Biochemist: Let's start from the two sequences, both numbered along the chain as shown. The target is an ArpU family phage transcriptional regulator from Paenibacillus, possibly just one domain of it.

Target: MLATINRAETRKRVESVLAVAKLYRKAGAVRREMRTTLAYIPRYHGATHKVGKPVEETAVHNVEREQYMKTVHDNVTKAIAHLGEAERGVIERCYLSPQNSTPDYLLCHEMNVSERTFRRIKARGVMELAFLLGLEVYAE

Starting binder, a nanobody: QVQLQESGGGLVQAGGSLRLSCAASGNISKFLRIGWYRQAPGKEREFVAAIYFFLGPNYADSVKGRFTISRDNAKNTVYLQMNSLKPEDTAVYYCASALYNYWGQGTQVTVSS

Backbone model:
């Protein structure tokens, strides 16, 4: 059977993973000597964490969450190194910049490419990351 | 840097079971995804199963329902439980993080008819 990629769901999964990697980069830059509980952690399956835990349990939960985020970040960084120069540049600027995101139209101008070409580079980068990270979703 | 070592292969009759183990020399939690792959003589290497840090496992259609991948972080090991084995499952089985290009040396599984 020839399986077809669900591009929309694959993109969502990749973008969620990139958001975690971005958050880890921001937290790392700020959290050199302190720990914080991050508000955004993707939940793709049935997590059972409860609110109101003692301080000791909260500290363990923060360590586990940080280890998860570090794993995501390091694997994303490794995968990005496999991308072509154009795809890597777009992914870094669109998804991983610790500053406010640059609007796509400004990036098109900066790169001297059409909006159509920019979308193709971005889409290719996202799909390549999906396969490198094993995040592709197949249509039914 | 990280070494992966497979074990548990062998000769088994069709319908039998084997459990493969993949021991890592480093922290296995470094890997977002670890997979099992197999290669029969004269054929291309093919995906068998993968286990993720935060997603459910994934299986090739040819093994779904018969094989189960699992992970023991305390033992730094990934397992592949293979049930209802068929002669078509005969191959060298590799444990790998394909993203990091870390591959074990492989373990032979031979299923006699």
């Amino acid at each position: 059977m020839l399986a077809t990629i669900n591009r929309a769901e694959t993109r969502k999964r990749v973008e969620s993973v990139l958001a975690v990697a971005k958050l880890y980069r921001k937290a790392g830059a700020v959290r050199r000597e302190m720990r914080t509980t991050l508000a955004y952690i993707p939940r793709y399956h049935g997590a059972t964490h409860k609110v109101g835990k003692p301080v000791e349990e909260t500290a363990v939960h923060n360590v586990e969450r940080e280890q998860y985020m570090k794993t995501v970040h390091d694997n994303v960084t490794k995968a990005i190194a496999h991308l072509g120069e154009a795809e890597r540049g777009v992914i870094e600027r669109c998804y991983l910049s610790p500053q406010n995101s640059t609007p796509d139209y400004l990036l098109c101008h900066e790169m001297n490419v059409s909006e159509r070409t920019f979308r193709r580079i971005k889409a290719r980068g996202v799909m390549e990351l999906a396969f490198l990270l094993g995040l592709e979703v197949y249509a039914e | 840097q990280v070494q992966l070592q497979e074990s548990g292969g062998g000769l088994v009759q069709a319908g039998g079971s084997l459990r493969l183990s993949c021991a890592a020399s480093g922290n296995i939690s470094k890997f977002l995804r670890i997979g099992w792959y197999r290669q029969a003589p004269g054929k291309e290497r093919e995906f068998v199963a993968a286990i993720y840090f935060f997603l459910g496992p994934n299986y090739a259609d040819s093994v779904k329902g018969r094989f189960t991948i699992s992970r023991d972080n305390a033992k730094n090991t990934v397992y592949l439980q293979m049930n209802s084995l068929k002669p078509e499952d005969t191959a060298v089985y590799y444990c790998a993080s394909a993203l990091y290009n870390y591959w074990g040396q492989g373990t032979q599984v031979t299923v006699s008819s």

Where does the binder sit, and what holds it there?

Structural biologist: Everything here, poses and outcomes alike, comes from computation; nobody has measured this binding. In the starting model, the nanobody covers target helix residues Y68, T71, N75, K78, A79 and L132, plus G134 in a loop. From the binder's CDR1, the backbones of S29 and K30 hydrogen-bond to T71 and N75, and L32 rests on both of those residues while its own backbone also bonds to N75. In CDR2, Y52 hydrogen-bonds to the backbone of G134, and F53 and F54 lie against Y68. In CDR3, L99 fills a patch formed by N75, K78, A79 and L132, and Y100 covers K78. Each substitution is made on the best design so far, the baseline, and is carried forward only if it is predicted to do better.

Biochemist: Trial 1 is F54T, in the binder's CDR2. Should this variant bind the target worse than the baseline?

Structural biologist: Yes, it is predicted to be far worse, so F54 stays. The phenylalanine sits against the target's Y68, and with threonine the model no longer places the binder reliably. Probably the smaller, more polar side chain gives up too much aromatic and greasy contact.

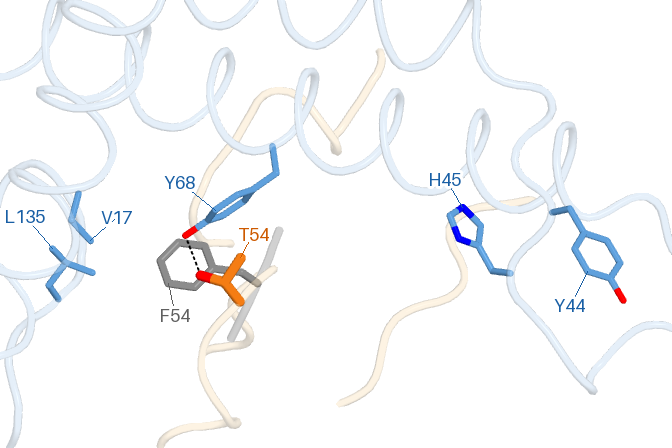
Trial 1, F54T: old side chain gray, new one orange, and target residues, including V17, Y68 and L135, blue. Here and below, any dashes link polar atoms that lie close in one sampled model; the description keeps to bonds found in a majority of the models.

Biochemist: Trial 2 is R33K, at the end of CDR1. Does it favour or disfavour binding?

Structural biologist: It disfavours binding, by a large margin in the predictions, and R33 is kept. Yet the arginine only grazes the target's L133 and G134. Lysine keeps the positive charge, but the binder loses its dependable placement. Those slight contacts don't explain so large a drop.

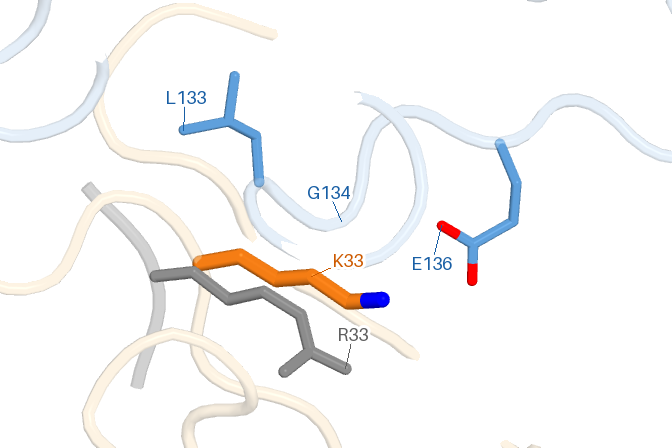
Trial 2, R33K, shown with target residues L133, G134 and E136.

Biochemist: Trial 3 is R33H, at the same CDR1 position. Which direction does binding move?

Structural biologist: Nowhere, as far as the predictions can tell; it stays about level, and the baseline is unchanged. The binder adopts a different pose, in which H33 lies against the target's F131 instead of grazing L133 and G134. One aromatic ring meeting another may help that alternative hold, but this says little about histidine in the original pose.

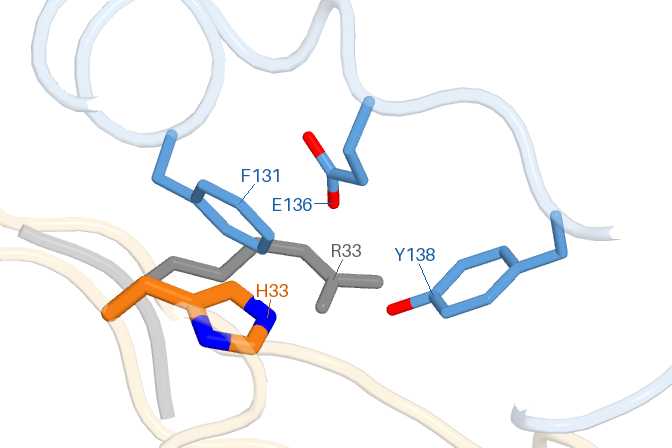
Trial 3, R33H, with the old binder laid onto the new pose, near target residues F131, E136 and Y138.

Biochemist: Trial 4 is L99S, in CDR3. Does it weaken binding?

Structural biologist: Yes, the predicted loss is large, so L99 remains. This leucine touches four target residues: N75, K78, A79 and L132. With serine there, no trustworthy placement comes back. Serine is small and polar, so it likely cannot replace leucine's greasy contact with A79 and L132.

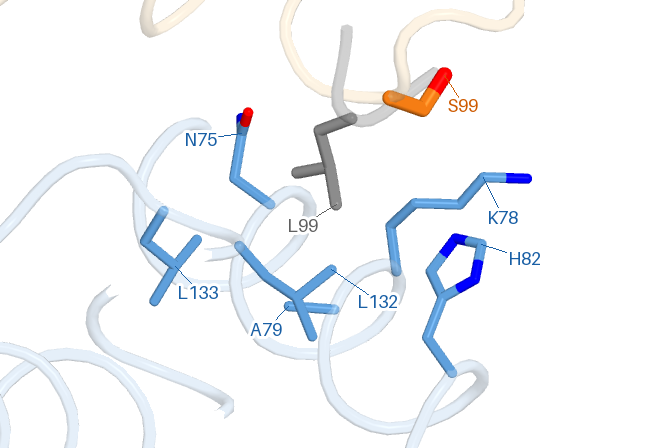
Trial 4, L99S, with the variant laid onto the earlier design's pose, near target residues N75, K78, A79 and L132.

Biochemist: Trial 5 is L32Q, in CDR1. How does it change affinity for the target?

Structural biologist: It probably lowers it, and the predicted drop is large; L32 stays. The leucine side chain lies on the target's T71 and N75, while its backbone hydrogen-bonds to N75. With glutamine, the model has no settled interface. The likely cost is putting a polar group where a greasy one was buried, though the backbone bond could have been disturbed too.

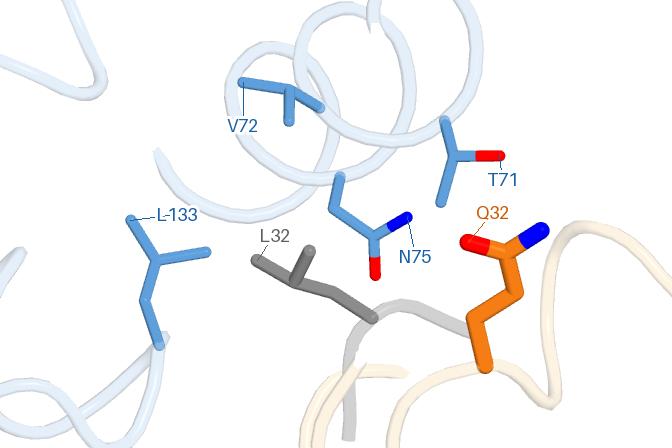
Trial 5, L32Q, with the variant laid onto the earlier design's pose, near target residues T71, V72, N75 and L133.

Biochemist: Trial 6 is F53I, in CDR2, right beside F54. What happens to binding if we go with it?

Structural biologist: It is predicted to improve, so F53I is carried forward into the baseline. F53 rests on the target's Y68; I53 keeps that contact and adds T71. Isoleucine is still greasy but less bulky than phenylalanine, which may let it fit between the two.

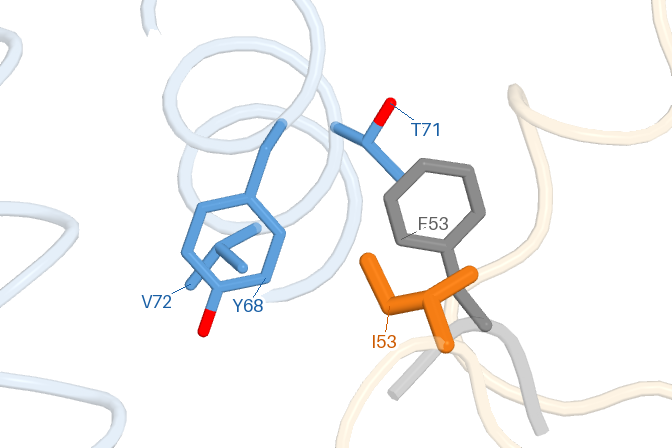
Trial 6, F53I, shown with target residues Y68, T71 and V72.

Biochemist: Trial 7 combines L32F in CDR1 with F54T and P57T in CDR2. Should the triple variant bind worse than the new baseline?

Structural biologist: Yes, far worse by prediction, and none of the three is kept. In this baseline, L32 still holds N75 by side chain and backbone, F54 now reaches the target's V17 as well as Y68, and P57 has no lasting contact. The variant has no reliable pose. F54T was already costly alone on the starting design, but this trial cannot divide the blame.

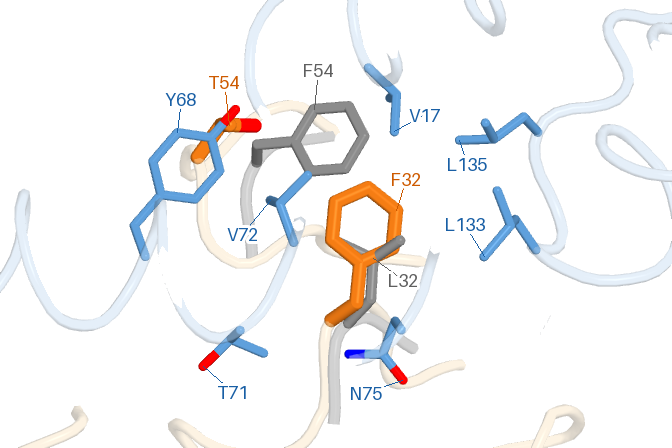
Trial 7, showing L32F and F54T with target residues including V17, Y68, N75 and L133.

Biochemist: Trial 8 is L32F by itself. Does it favour or disfavour binding?

Structural biologist: It disfavours binding, again with a large predicted loss, so L32 stays. The leucine's contacts with the target's N75 are no longer modelled with any certainty. Phenylalanine is greasy too, so polarity can't be the problem here; its greater bulk may be. Taken with L32Q, this suggests that both size and character matter at position 32.

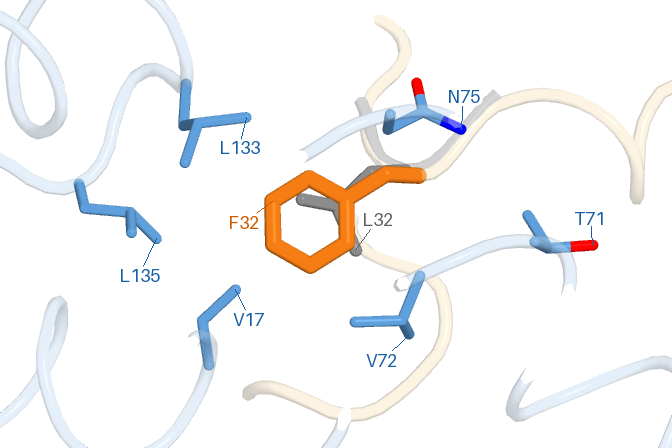
Trial 8, L32F, shown with target residues V17, T71, V72, N75, L133 and L135.

Biochemist: Trial 9 is L55F, in CDR2. Which direction does binding move?

Structural biologist: Downward, in the predictions, though less steeply than in the large losses; L55 remains. The leucine touches the target's R13. F55 keeps R13 and adds V17 and L135, while Y52 also gains L135 and F54 gains S16 and V20. More contacts with a poorer outcome is something the model leaves unexplained. Perhaps the bulkier ring forces its neighbours to shift at some cost.

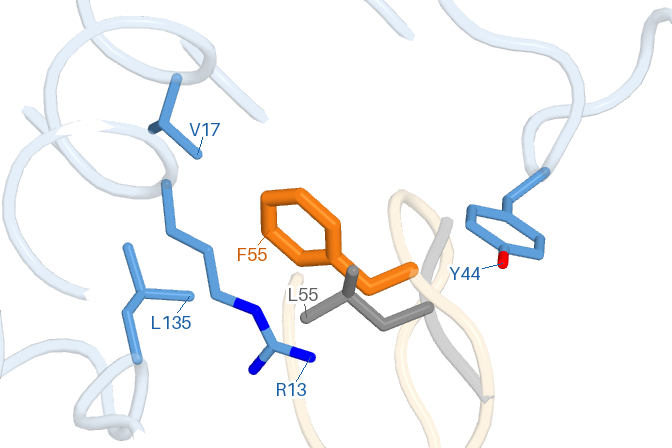
Trial 9, L55F, shown with target residues R13, V17, Y44 and L135.

Biochemist: Trial 10 puts L32F, F54T and N58D together, the last of these late in CDR2. Does the combination weaken binding?

Structural biologist: Yes, with a large predicted loss, and the baseline stands. L32 and F54 give up their modelled grip on N75 and on V17 and Y68 of the target, whereas N58 had no steady contact to lose. L32F alone is enough to cause a large drop, so this trial says nothing clear about N58D.

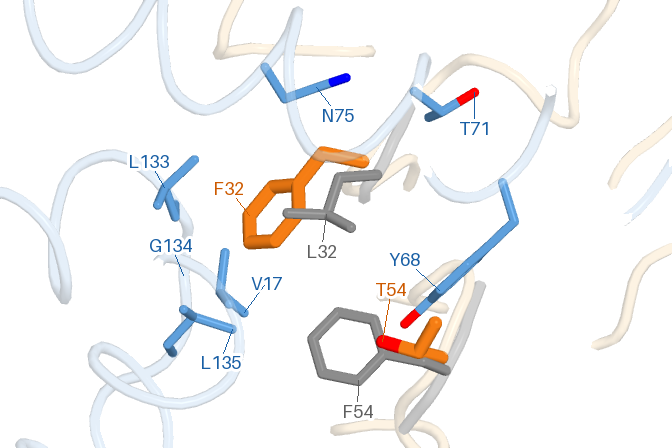
Trial 10, showing L32F and F54T laid onto the earlier design's pose, near target residues including V17, Y68 and N75.

Biochemist: Trial 11 joins L32F with two CDR3 substitutions, A98S and N101D. How does that change affinity?

Structural biologist: It probably lowers it a great deal, and all three are dropped. Neither A98 nor N101 has a steady target contact in the baseline, while L32 holds N75. The interface again becomes uncertain. L32F could account for that, so the effects of A98S and N101D stay unknown.

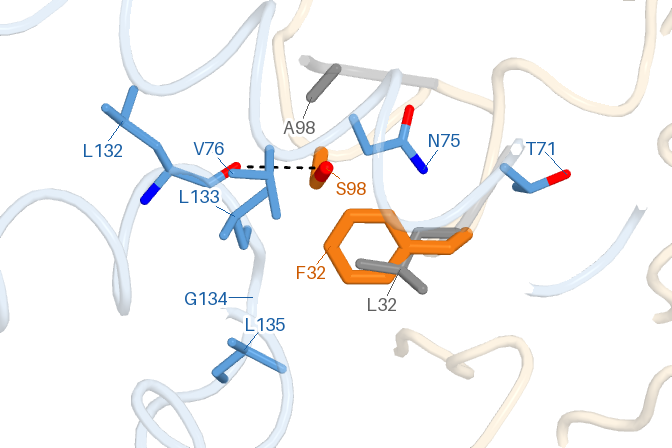
Trial 11, showing L32F and A98S with target residues including T71, N75, L132 and L133.

Biochemist: Trial 12 is L32P in CDR1 with Y52W and L55P in CDR2. What happens to binding?

Structural biologist: It is predicted to get much weaker, so the baseline keeps all three original residues. They supply the contacts to the target's N75, G134 and R13, including Y52's hydrogen bond to the G134 backbone, and none is placed reliably afterwards. Proline is rigid and lacks a backbone NH, so two of them may reshape the loops, but no single change can be blamed.

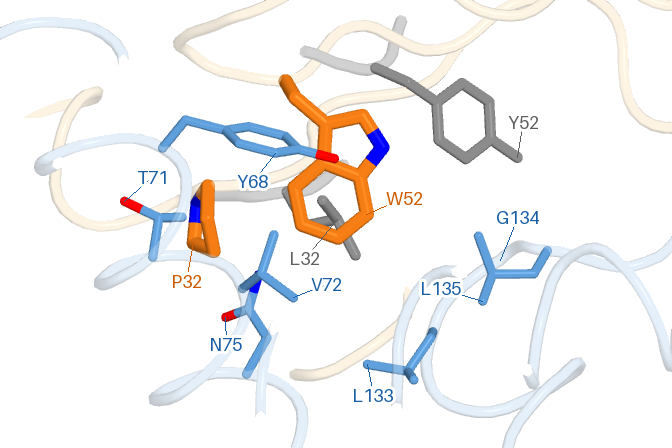
Trial 12, showing Y52W and L32P with target residues including Y68, N75, L133 and G134.

Biochemist: Trial 13 is K30S in CDR1, F54T in CDR2 and A98S in CDR3. Should this variant bind worse than the baseline?

Structural biologist: Yes, far worse by prediction, and nothing is carried forward. K30 meets the target's N75 through its backbone, which serine also has, and A98 has no steady contact. F54, on V17 and Y68, has the most side-chain contact to lose. F54T is therefore a plausible main cause, but K30S and A98S are not cleared.

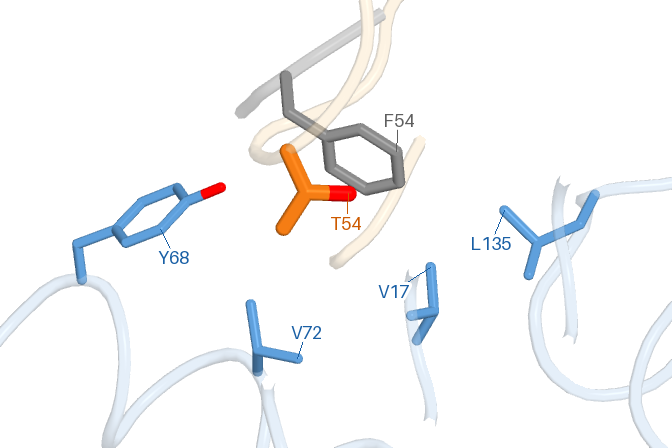
Trial 13, showing F54T with target residues V17, Y68, V72 and L135.

Biochemist: Trial 14 is Y100F, in CDR3. Does it favour or disfavour binding?

Structural biologist: It disfavours binding, and the predicted loss is large, so Y100 stays. The tyrosine lies against the target's N75 and K78. Phenylalanine keeps the ring and removes only the hydroxyl, yet the pose becomes unreliable. That hints that the hydroxyl matters, although the modelled contacts show no hydrogen bond from it to the target.

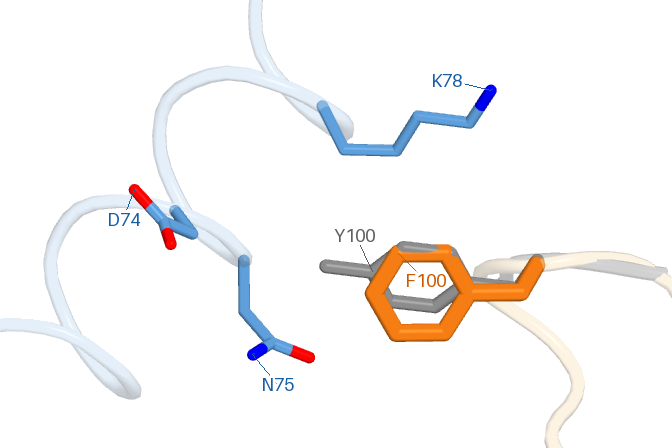
Trial 14, Y100F, with the variant laid onto the earlier design's pose, near target residues D74, N75 and K78.

Biochemist: Trial 15 changes three CDR2 positions: Y52H, L55I and N58D. Which direction does binding move?

Structural biologist: Upward, according to the predictions, and all three join F53I in the baseline. H52 still touches G134, but its side chain now hydrogen-bonds to the backbone of the target's L133 instead of G134. I55 keeps R13 and adds L135. D58, like N58, has no steady contact, and I53 loses T71. Histidine is a smaller ring that can still hydrogen-bond, which may suit this spot, but the gain belongs to the set.

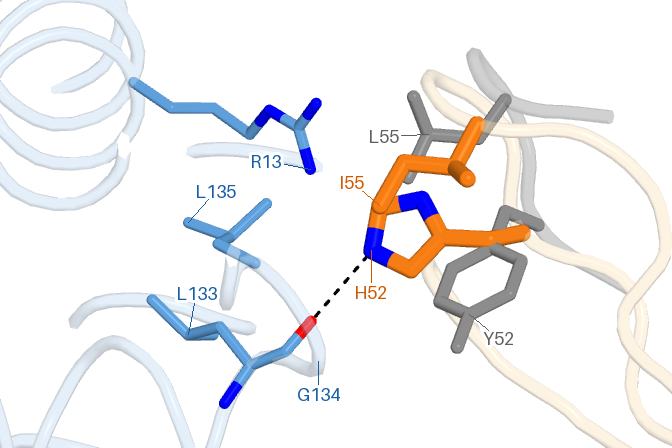
Trial 15, showing Y52H and L55I with the old binder laid onto the new pose, near target residues R13, L133, G134 and L135.

Biochemist: Trial 16 is L32F with F54T and G56I, the last of these in CDR2. Does it weaken binding?

Structural biologist: Yes, heavily, by prediction, and the baseline is unchanged. In that baseline, L32 also touches the target's L133, and F54 spans V17, Y68 and V72; G56 merely brushes Y44. Those placements all become doubtful. Losing the greasy F54 contacts may contribute, but G56I cannot be judged from this mix.

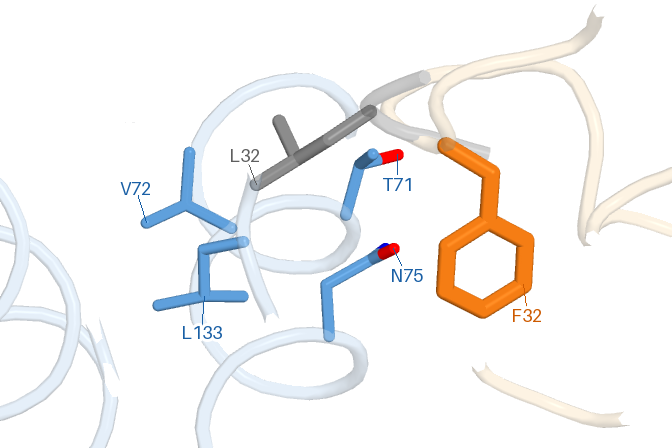
Trial 16, showing L32F laid onto the earlier design's pose, near target residues T71, V72, N75 and L133.

Biochemist: Trial 17 is G56I alone. How does it change affinity?

Structural biologist: It probably lowers it, a plain loss rather than a large one, so G56 stays. The glycine's light touch on the target's Y44 disappears, and the isoleucine finds no steady partner. Glycine has no side chain, so the added bulk may simply be unwelcome in this loop.

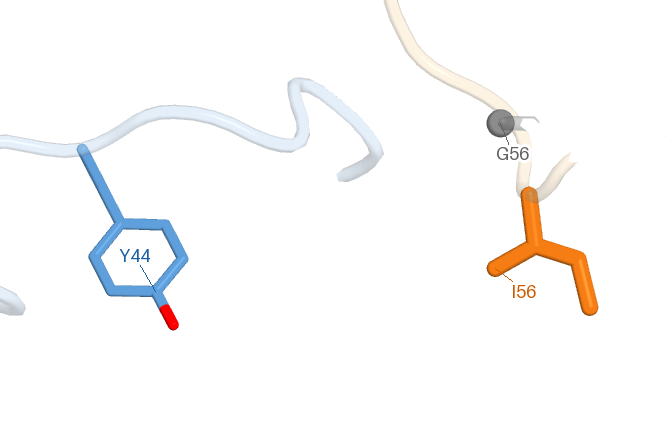
Trial 17, G56I, shown with target residue Y44.

Biochemist: Trial 18 is L32F alone again, now on the improved baseline. What happens to binding?

Structural biologist: It is predicted to get much weaker, as it did on the earlier baseline, and L32 is retained. Its contacts with the target's N75 and L133 are no longer modelled dependably. The CDR2 changes do not make room for phenylalanine, which again fits the idea that it is too bulky here.

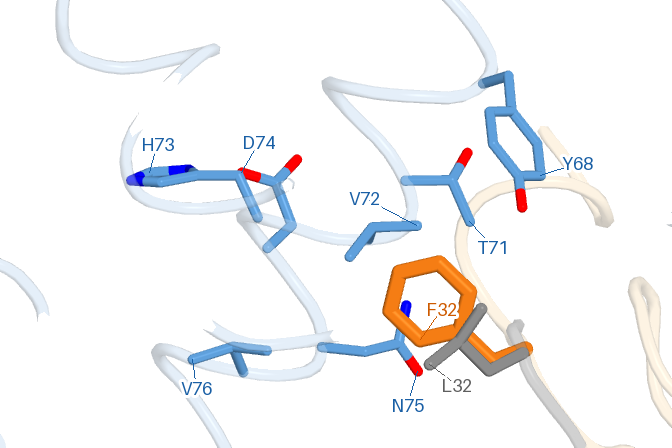
Trial 18, L32F, with the variant laid onto the earlier design's pose, near target residues including Y68, T71 and N75.

Biochemist: That was the last trial. Which design comes out best?

Structural biologist: The one carrying Y52H, F53I, L55I and N58D. It is predicted to bind far better than the starting design, with moderate confidence in its interface.

Final binder: QVQLQESGGGLVQAGGSLRLSCAASGNISKFLRIGWYRQAPGKEREFVAAIHIFIGPDYADSVKGRFTISRDNAKNTVYLQMNSLKPEDTAVYYCASALYNYWGQGTQVTVSS

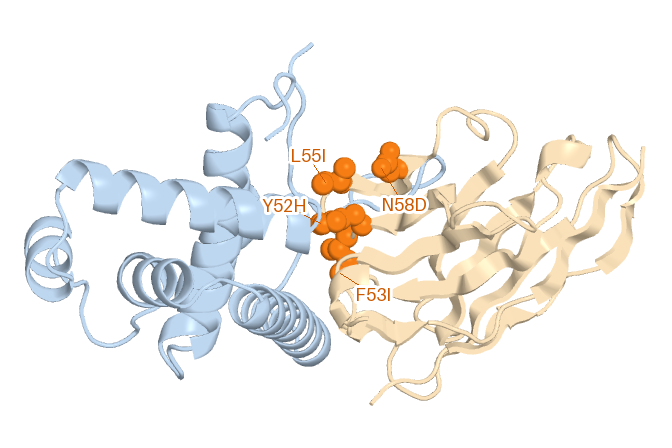
The whole final complex, with the target pale blue, the binder pale orange and the changed side chains as orange spheres.

Biochemist: So what does this target want from a binder?

Structural biologist: The predictions favor greasy side chains of the right size over its helices. Leucine suits position 32, against N75 and L133: glutamine and phenylalanine each cost a lot alone. Leucine also suits 99, over N75, K78, A79 and L132, where serine fails. Position 54 calls for a large aromatic, since phenylalanine covers V17, Y68 and V72 and threonine does badly. Isoleucine at 53 beats phenylalanine against Y68.

Keep tyrosine at 100, because even losing its hydroxyl is predicted to be costly. Keep arginine at 33 for this pose; lysine is a poor stand-in, and histidine breaks even only by binding differently. At 52, a side chain that hydrogen-bonds to the L133 or G134 backbone looks useful. Histidine there, isoleucine at 55 near R13 and L135, and aspartate at 58 are favored as a set, with their separate shares unknown.

Avoid phenylalanine at 55 and added bulk at G56. And don't count contacts alone: L55F gains several and is still predicted to bind worse.